The target is the phosphoribosylformylglycinamidine synthase subunit PurS from a Deltaproteobacteria bacterium.

Target sequence: MKRSPSSRNDPDPSAKPTLRVEVRILPHPDLHHPEGETVRRALREFGLEGVEELFVGRLIVFTLQGESVAQARRRVEAICRSFLVNPVMETFTLSIEAVG

Starting minibinder sequence: MSLEEMIEKFAKKIKKAVKEFYKKYAGEDVDVEVDIEVKEKDDKLYLVVEFVLPDSAGEYIYIIKGKFAPVNFKNFDDFIKKQ

Computed backbone of the complex, before any changes:
């Protein structure tokens, strides 16, 4: 038998959820951001006033399987620092959640 | 009006403004989801608004950070009416 009939009620320790990863890449808040100023002024024409800062960035969304949230976080952070994010001009944040 | 209801009303105004902007300048109707986080610091309310818009090259995120005086609930409703 490839599987014990019923030795435990515990979750299968080898089971790993599907993870949804969102990477938010934004300009450094300390740097001048002309695109943000242009969008801010444009949105004022449509009634959105009181904005002090507006940032335009990228959202990268993907799923991962076969690893824990902690493993995924470390791996994705390395990818961001080496490929996806220009550390001179940009910052990033990660959101990682199990999805069912 | 509760704080949650005020935030929901503000979210609707943002959604309308962004949809009208995108329609006028890109020629597309978009379905905009708006997320608002409220932070209180030094008796002031800070609204951090996020929305995401697609384009042909991928997805762009817009984060609006604003110090929206005033710093108490009486003035928050007035703020919503101005936006």
């Amino acid at each position: 038998m490839k599987r014990s009939p019923s030795s435990r009620n515990d979750p299968d320790p080898s089971a790993k959820p599907t993870l949804r990863v969102e990477v938010r890449i934004l300009p450094h808040p300390d740097l001048h951001h002309p695109e943000g100023e242009t969008v801010r002024r444009a949105l004022r024409e449509f009634g959105l006033e009181g904005v002090e800062e507006l940032f335009v960035g990228r959202l990268i969304v993907f799923t991962l399987q076969g690893e824990s949230v902690a493993q995924a976080r470390r791996r994705v952070e390395a990818i961001c620092r080496s490929f996806l994010v220009n550390p001179v001009m940009e910052t990033f944040t990660l959101s990682i959640e199990a999805v069912g | 009006m509760s704080l949650e209801e005020m935030i929901e009303k503000f979210a609707k105004k943002i959604k309308k403004a962004v949809k009208e902007f995108y329609k006028k300048y890109a020629g597309e109707d978009v379905d905009v989801e708006v997320d608002i986080e409220v932070k209180e610091k030094d008796d002031k309310l800070y609204l951090v608004v996020e929305f995401v818009l697609p384009d042909s090259a991928g997805e762009y995120i817009y984060i609006i950070k604003g110090k929206f005086a005033p710093v108490n609930f009486k003035n928050f409703d007035d703020f919503i009416k101005k936006q």

Every structure and every change in binding described here is a computed prediction, not a measurement.

With phenylalanine in place of Tyr62 and lysine in place of Ile64, the binder is, by the model's reckoning, weaker than the baseline, which for now is the starting design. Both positions lie on the binder's third strand, where Tyr62 rests against target Val39 and Val56, and Ile64 against target Val51 and Leu54. The variant cannot be placed reliably. A charge facing those hydrophobic residues is a plausible cause, though the two mutations are not separated.

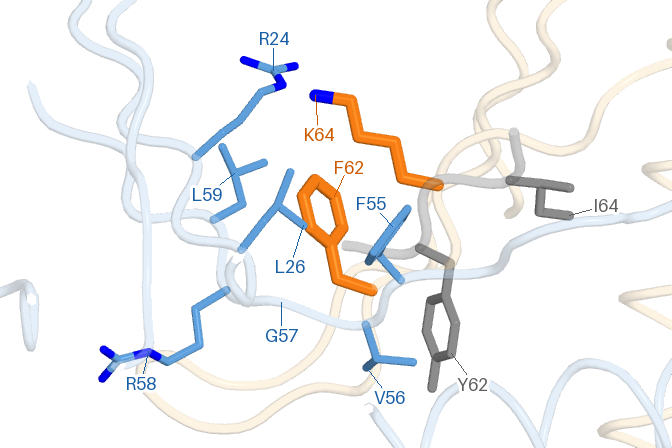
Lys64 and Phe62 overlaid on the earlier pose near target Phe55, Val56 and Gly57, with old side chains gray, new ones orange and target residues blue. Dashes in these pictures mark polar contacts in a single prediction; the text counts only contacts that most of the models share.

Consider leucine in place of Phe21, asparagine in place of Tyr25, threonine in place of Val52 and arginine in place of Ile64. Predicted affinity falls sharply, and no dependable pose emerges. In the baseline, the first helix's Phe21 and Tyr25 both meet target Phe46, while Val52, on the second strand, meets target Leu59. Several hydrophobic contacts are disturbed at once, so none can be singled out.

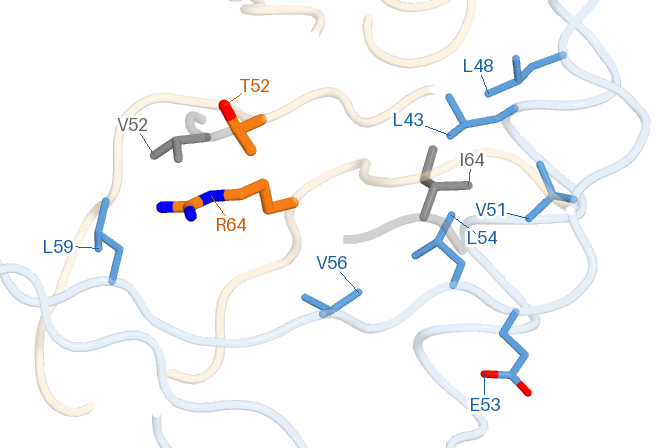
Arg64 and Thr52 overlaid on the earlier pose near target Val51, Leu54 and Leu59.

As for asparagine in place of Ile64 alone, the binder is predicted to hold the target more loosely, again with an uncertain pose. This isolates the position: even an uncharged polar side chain appears to be a poor partner for target Val51 and Leu54.

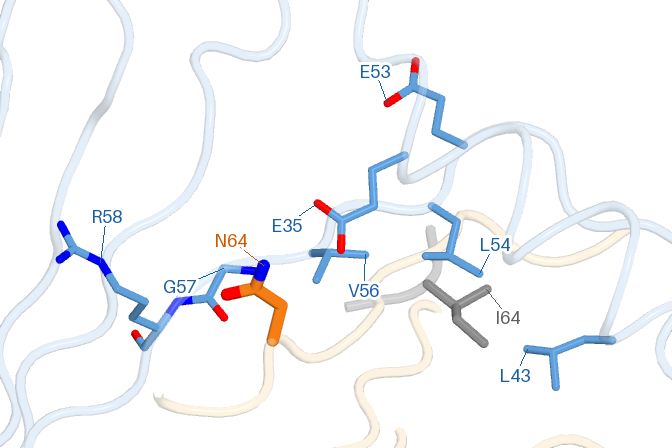
Asn64 overlaid on the earlier pose near target Leu43, Leu54 and Val56.

With arginine in place of Tyr60 and valine in place of Ile64, computed binding is much better, and this variant becomes the baseline. Val64 stays hydrophobic and keeps target Leu54, though not Val51. In the preceding loop, Tyr60 only grazes target Gly57, and Arg60 sits near the like charge of target Arg58, which hardly explains a gain. The strand pairing also slides, so that binder Ile63 hydrogen-bonds to target Gly57 instead of Phe55. That may be a better fit, but neither mutation can claim it alone.

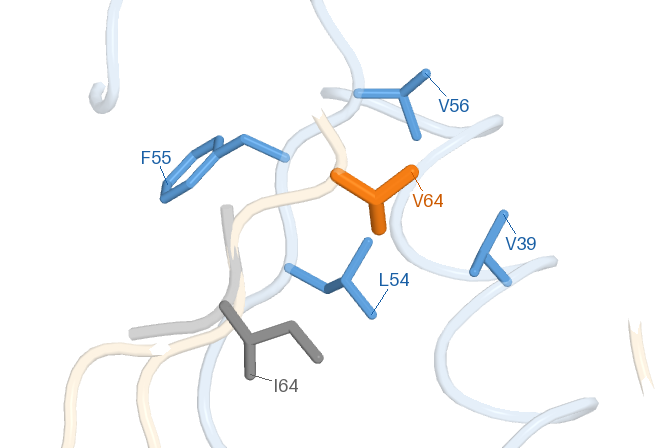
Val64 near target Val39, Leu54 and Val56, with the old binder overlaid on the new pose.

By the model's reckoning, arginine in place of Lys65 makes a far weaker binder than the baseline. Lys65, on the third strand, shares a backbone hydrogen bond with target Phe55, whereas Arg65 merely brushes target Glu53 and Phe55. The charge is unchanged, so the disrupted strand pairing is the likelier cause.

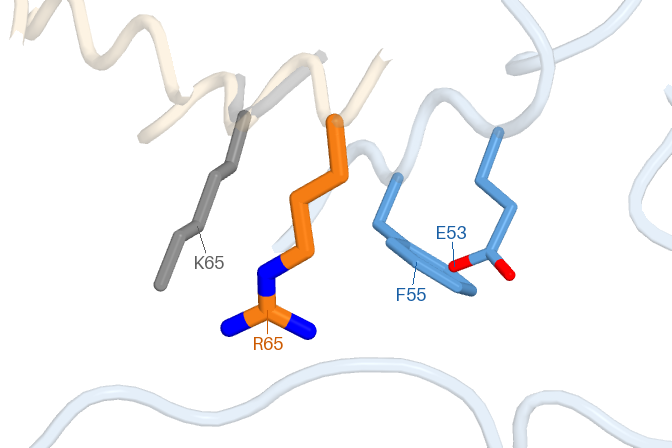
Arg65 near target Glu53 and Phe55, with the old binder overlaid on the new pose.

Consider methionine in place of Gly66. Predicted affinity rises greatly, and the mutation joins the baseline. Glycine at this third-strand position scarcely reaches target Glu53 and Leu54, but methionine nestles against target Leu48, Val51 and Leu54. Its flexible, nonpolar side chain probably fills a vacant hydrophobic space, outweighing lost contacts with target Val39, Val56 and Leu59.

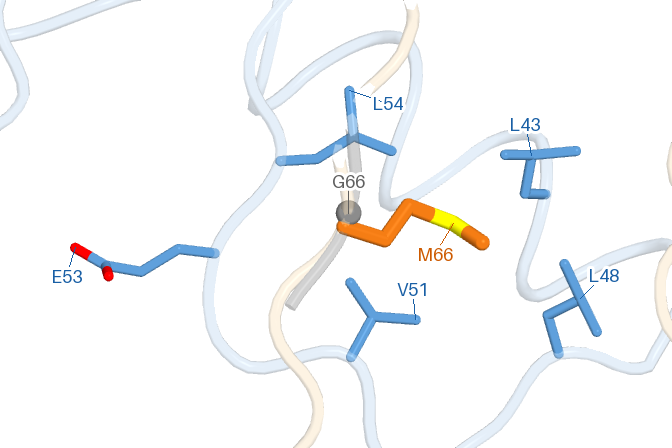
Methionine in place of Gly66 among target Leu48, Val51 and Leu54.

With arginine in place of both Lys24 and Tyr25, methionine in place of Ile63 and leucine in place of Phe79, the binder is expected to hold the target far more loosely. The arginines form salt bridges with target Glu45 and Glu35, respectively, but position 25 gives up target Phe46. Met63 keeps isoleucine's partners, and position 79, on the second helix, remains marginal. The culprit is unclear, but new salt bridges evidently do not guarantee a gain.

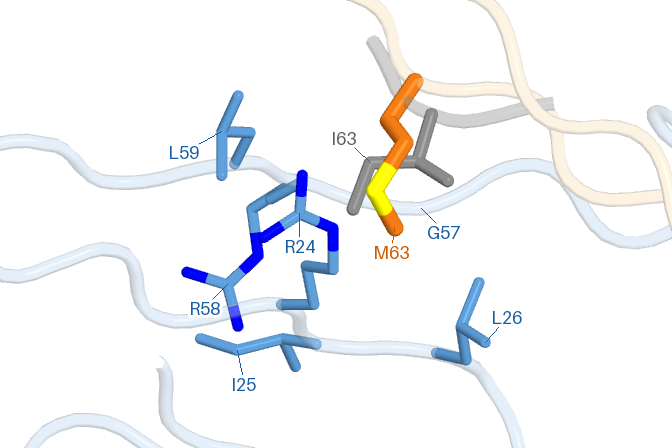
Methionine in place of Ile63 near target Arg24, Leu26 and Leu59.

With glutamine in place of Glu50 and aspartate in place of Pro70, modelled binding is worse. Glu50, on the second strand, forms a salt bridge with target Arg24 that neutral glutamine cannot keep. Loop position 70 loses its faint contact with target Glu52, and the pose moves. The lost charge pair is a reasonable suspect, though Asp70 may contribute.

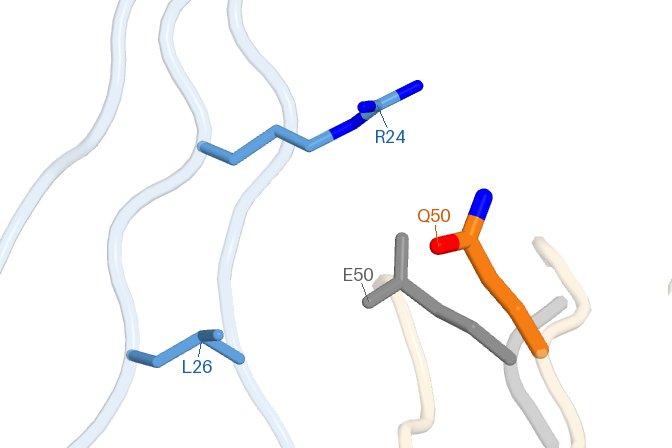
Glutamine in place of Glu50 near target Arg24 and Leu26.

The model rates the variant with leucine in place of Lys65 about as good a binder as the baseline, and it is not kept. Unlike arginine, leucine preserves the backbone hydrogen bond to target Phe55. That bond seems to matter more here than a positive charge.

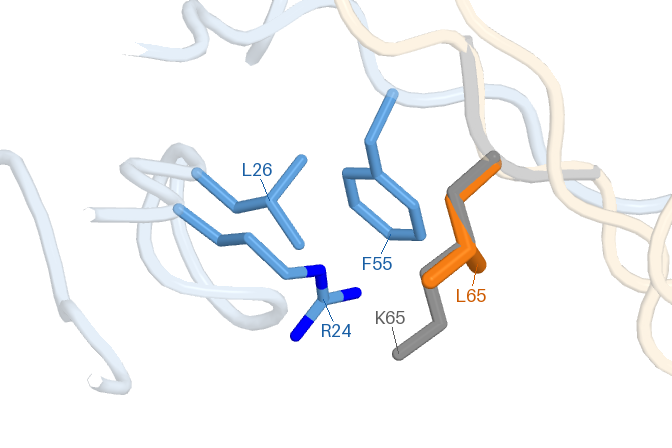
Leucine in place of Lys65 near target Arg24, Leu26 and Phe55.

Consider lysine in place of Glu20 and tyrosine in place of Phe79. Predicted affinity is essentially unchanged, and the baseline stays. Position 20, on the first helix, leans on target Phe46 with either charge. Tyr79 gains a hydrogen bond to the backbone of target Glu49, but binder Gln83 loses its own, so the exchange may simply cancel out.

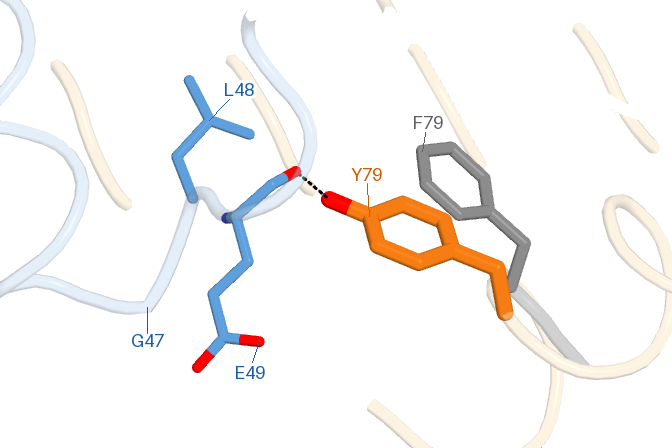
Tyrosine in place of Phe79 near target Gly47, Leu48 and Glu49.

With threonine in place of Ile61, alanine in place of Ile63, tyrosine in place of Met66 and leucine in place of Lys82, the binder is predicted to grip far more loosely. Of the side-chain contacts Ile63 makes with target Arg24, Leu26 and Gly57 through Leu59, alanine retains only Leu26. Tyr66 misses target Leu48 and Leu54, and Leu82 loses a glancing contact with target Gly47. Thr61 pairs with target Gly57 instead of Leu59, as the strand slips back to its starting alignment. These losses probably add up.

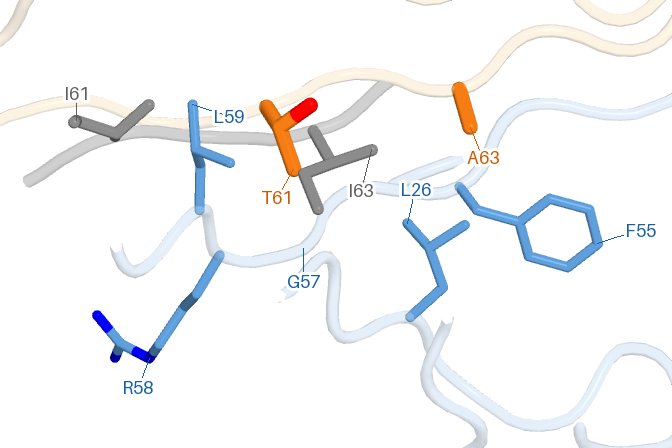
Ala63 and Thr61 near target Leu26, Phe55 and Gly57, with the old binder overlaid on the new pose.

With valine in place of Tyr62 and threonine in place of Phe68, computed binding is much worse. Position 62 now only skims target Val56 and Gly57 with either residue. Phe68, at the end of the third strand, lies against target Gly50 and Val51, which threonine hardly reaches, making it the likelier source of the loss.

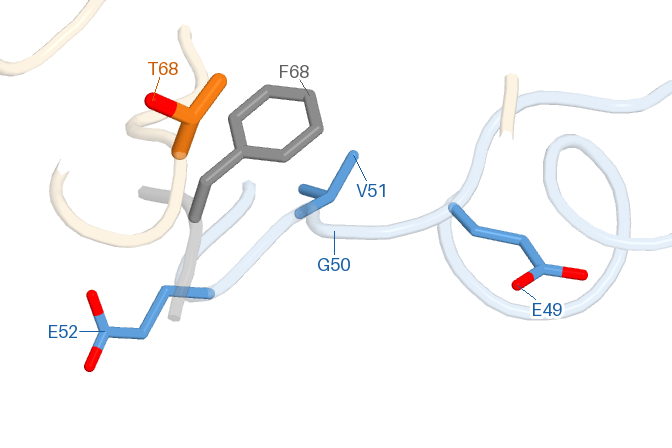
Threonine in place of Phe68 near target Gly50, Val51 and Glu52.

By the model's reckoning, leucine in place of Phe68 alone gives a far weaker binder. Leucine makes no lasting target contact, the pose shifts, and binder residues 61 and 63 lose their backbone bonds to target Leu59 and Gly57. Hydrophobicity seems insufficient here: a flat ring probably suits the exposed backbone of target Gly50.

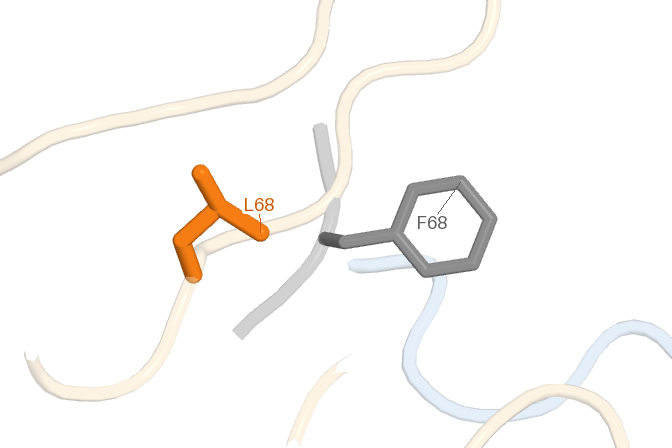
Leucine in place of Phe68, with the old binder overlaid on the new pose and no target residue close enough to draw.

Consider isoleucine in place of Phe21, valine in place of Ile61, serine in place of Phe68 and methionine in place of Gln83. Predicted affinity drops. Ile21 still meets target Ala42, Leu43 and Phe46, but Ser68 leaves the target, and the terminal Met83 loses the hydrogen bond to target Glu49. As the pose moves, Val61 pairs with target Gly57 instead of Leu59. The missing ring at 68 may account for much of this.

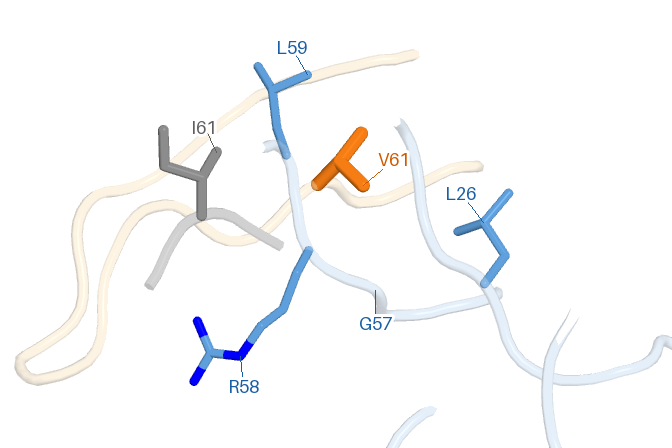
Val61 near target Gly57, Arg58 and Leu59, with the old binder overlaid on the new pose.

With alanine in place of Phe68 and arginine in place of Lys82, the binder is expected to hold the target more loosely. Neither new residue keeps a stable contact, and the pose shifts again. Because Lys82 is only at the fringe of the interface, lost packing on target Gly50 and Val51 is the more plausible explanation.

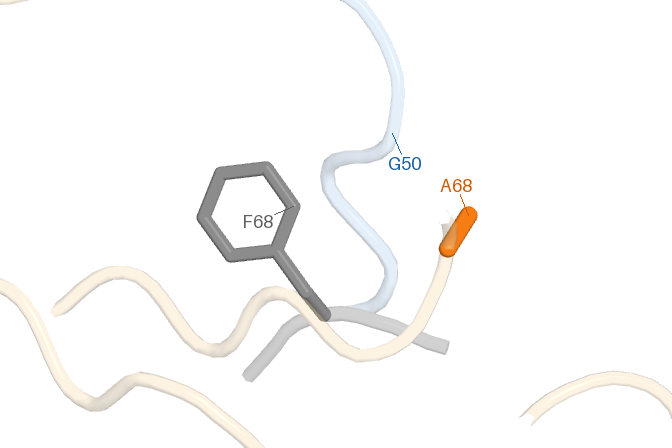
Ala68 near target Gly50, with the old binder overlaid on the new pose.

With isoleucine in place of Glu20 and asparagine in place of Phe68, modelled binding is worse. Ile20 still rests on target Phe46, whereas Asn68 loses touch with the target and the binder repositions. This fits the view that the ring at 68 anchors its end of the strand.

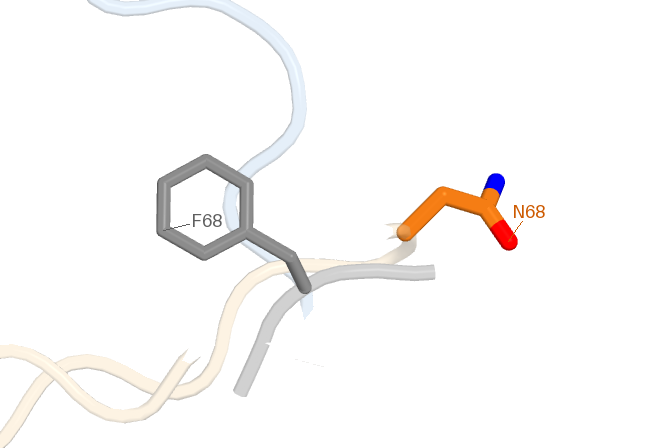
Asparagine in place of Phe68, with the old binder overlaid on the new pose and no target residue close enough to draw.

The model rates the variant with methionine in place of Ala17, lysine in place of Glu20, leucine in place of Ile61 and asparagine in place of Ala69 a stronger binder, and it becomes the baseline. From the first helix, Met17 keeps target Phe46 and Leu48 and also reaches Leu43. Loop residue Asn69 retains its backbone bond to target Gly50 and adds contact with Glu52. Lys20 and Leu61 preserve contacts with target Phe46 and Leu59, respectively. Extra packing on an intact strand pairing plausibly explains the gain, though no mutation is isolated.

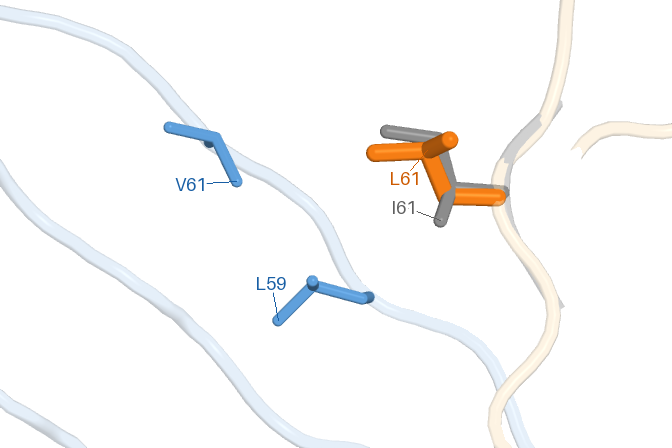
Leucine in place of Ile61 near target Leu59 and Val61.

Consider serine in place of Phe21 and alanine in place of Ile63. Predicted affinity falls steeply. Ser21 keeps target Phe46 but loses Ala42 and Leu43. Ala63 holds its backbone bond to target Gly57, yet packs only against target Arg24. That bond apparently cannot compensate for trimming two large hydrophobic side chains.

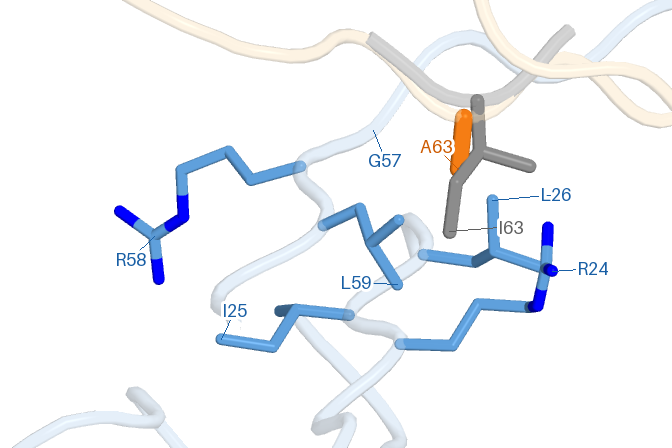
Alanine in place of Ile63 near target Arg24, Leu26 and Gly57.

The best design overall carries Met17, Lys20, Arg60, Leu61, Val64, Met66 and Asn69. It is predicted to bind far better than the start, with a confidently modelled interface.

Final sequence: MSLEEMIEKFAKKIKKMVKKFYKKYAGEDVDVEVDIEVKEKDDKLYLVVEFVLPDSAGERLYIVKMKFNPVNFKNFDDFIKKQ

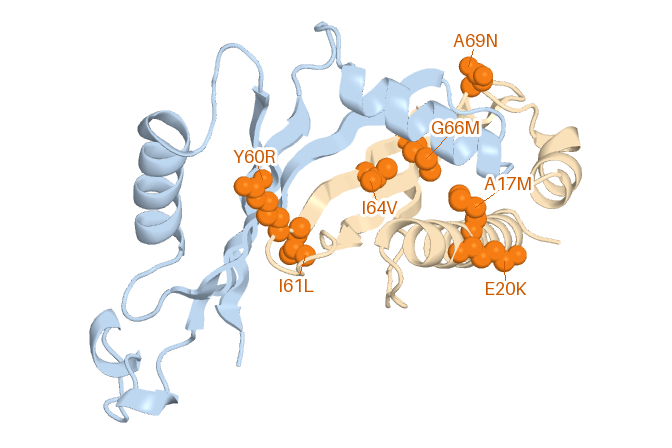
The final complex, with the target pale blue, the binder pale orange and side chains that differ from the start as orange spheres.

For this target, the predictions favor a paired strand supported by hydrophobic packing. The backbones of binder residues 61, 63, 65, 67 and 69 hydrogen-bond along the target from Leu59 to Gly50. Position 64 suits a compact nonpolar side chain against target Leu54, position 66 a methionine reaching target Leu48, Val51 and Leu54, and position 68 a phenylalanine over target Gly50 and Val51. Mixed variants also support leucine at 61, isoleucine at 63, and Met17, Phe21 and Tyr25 around target Phe46, with Glu50 supplying a salt bridge to target Arg24. Position 20 appears to tolerate either charge.

The predictions argue against polar or charged residues at 64, arginine at 65 and giving up the ring at 68. Less directly, they discourage small side chains at 21 and 63, and trading hydrophobic packing for new salt bridges.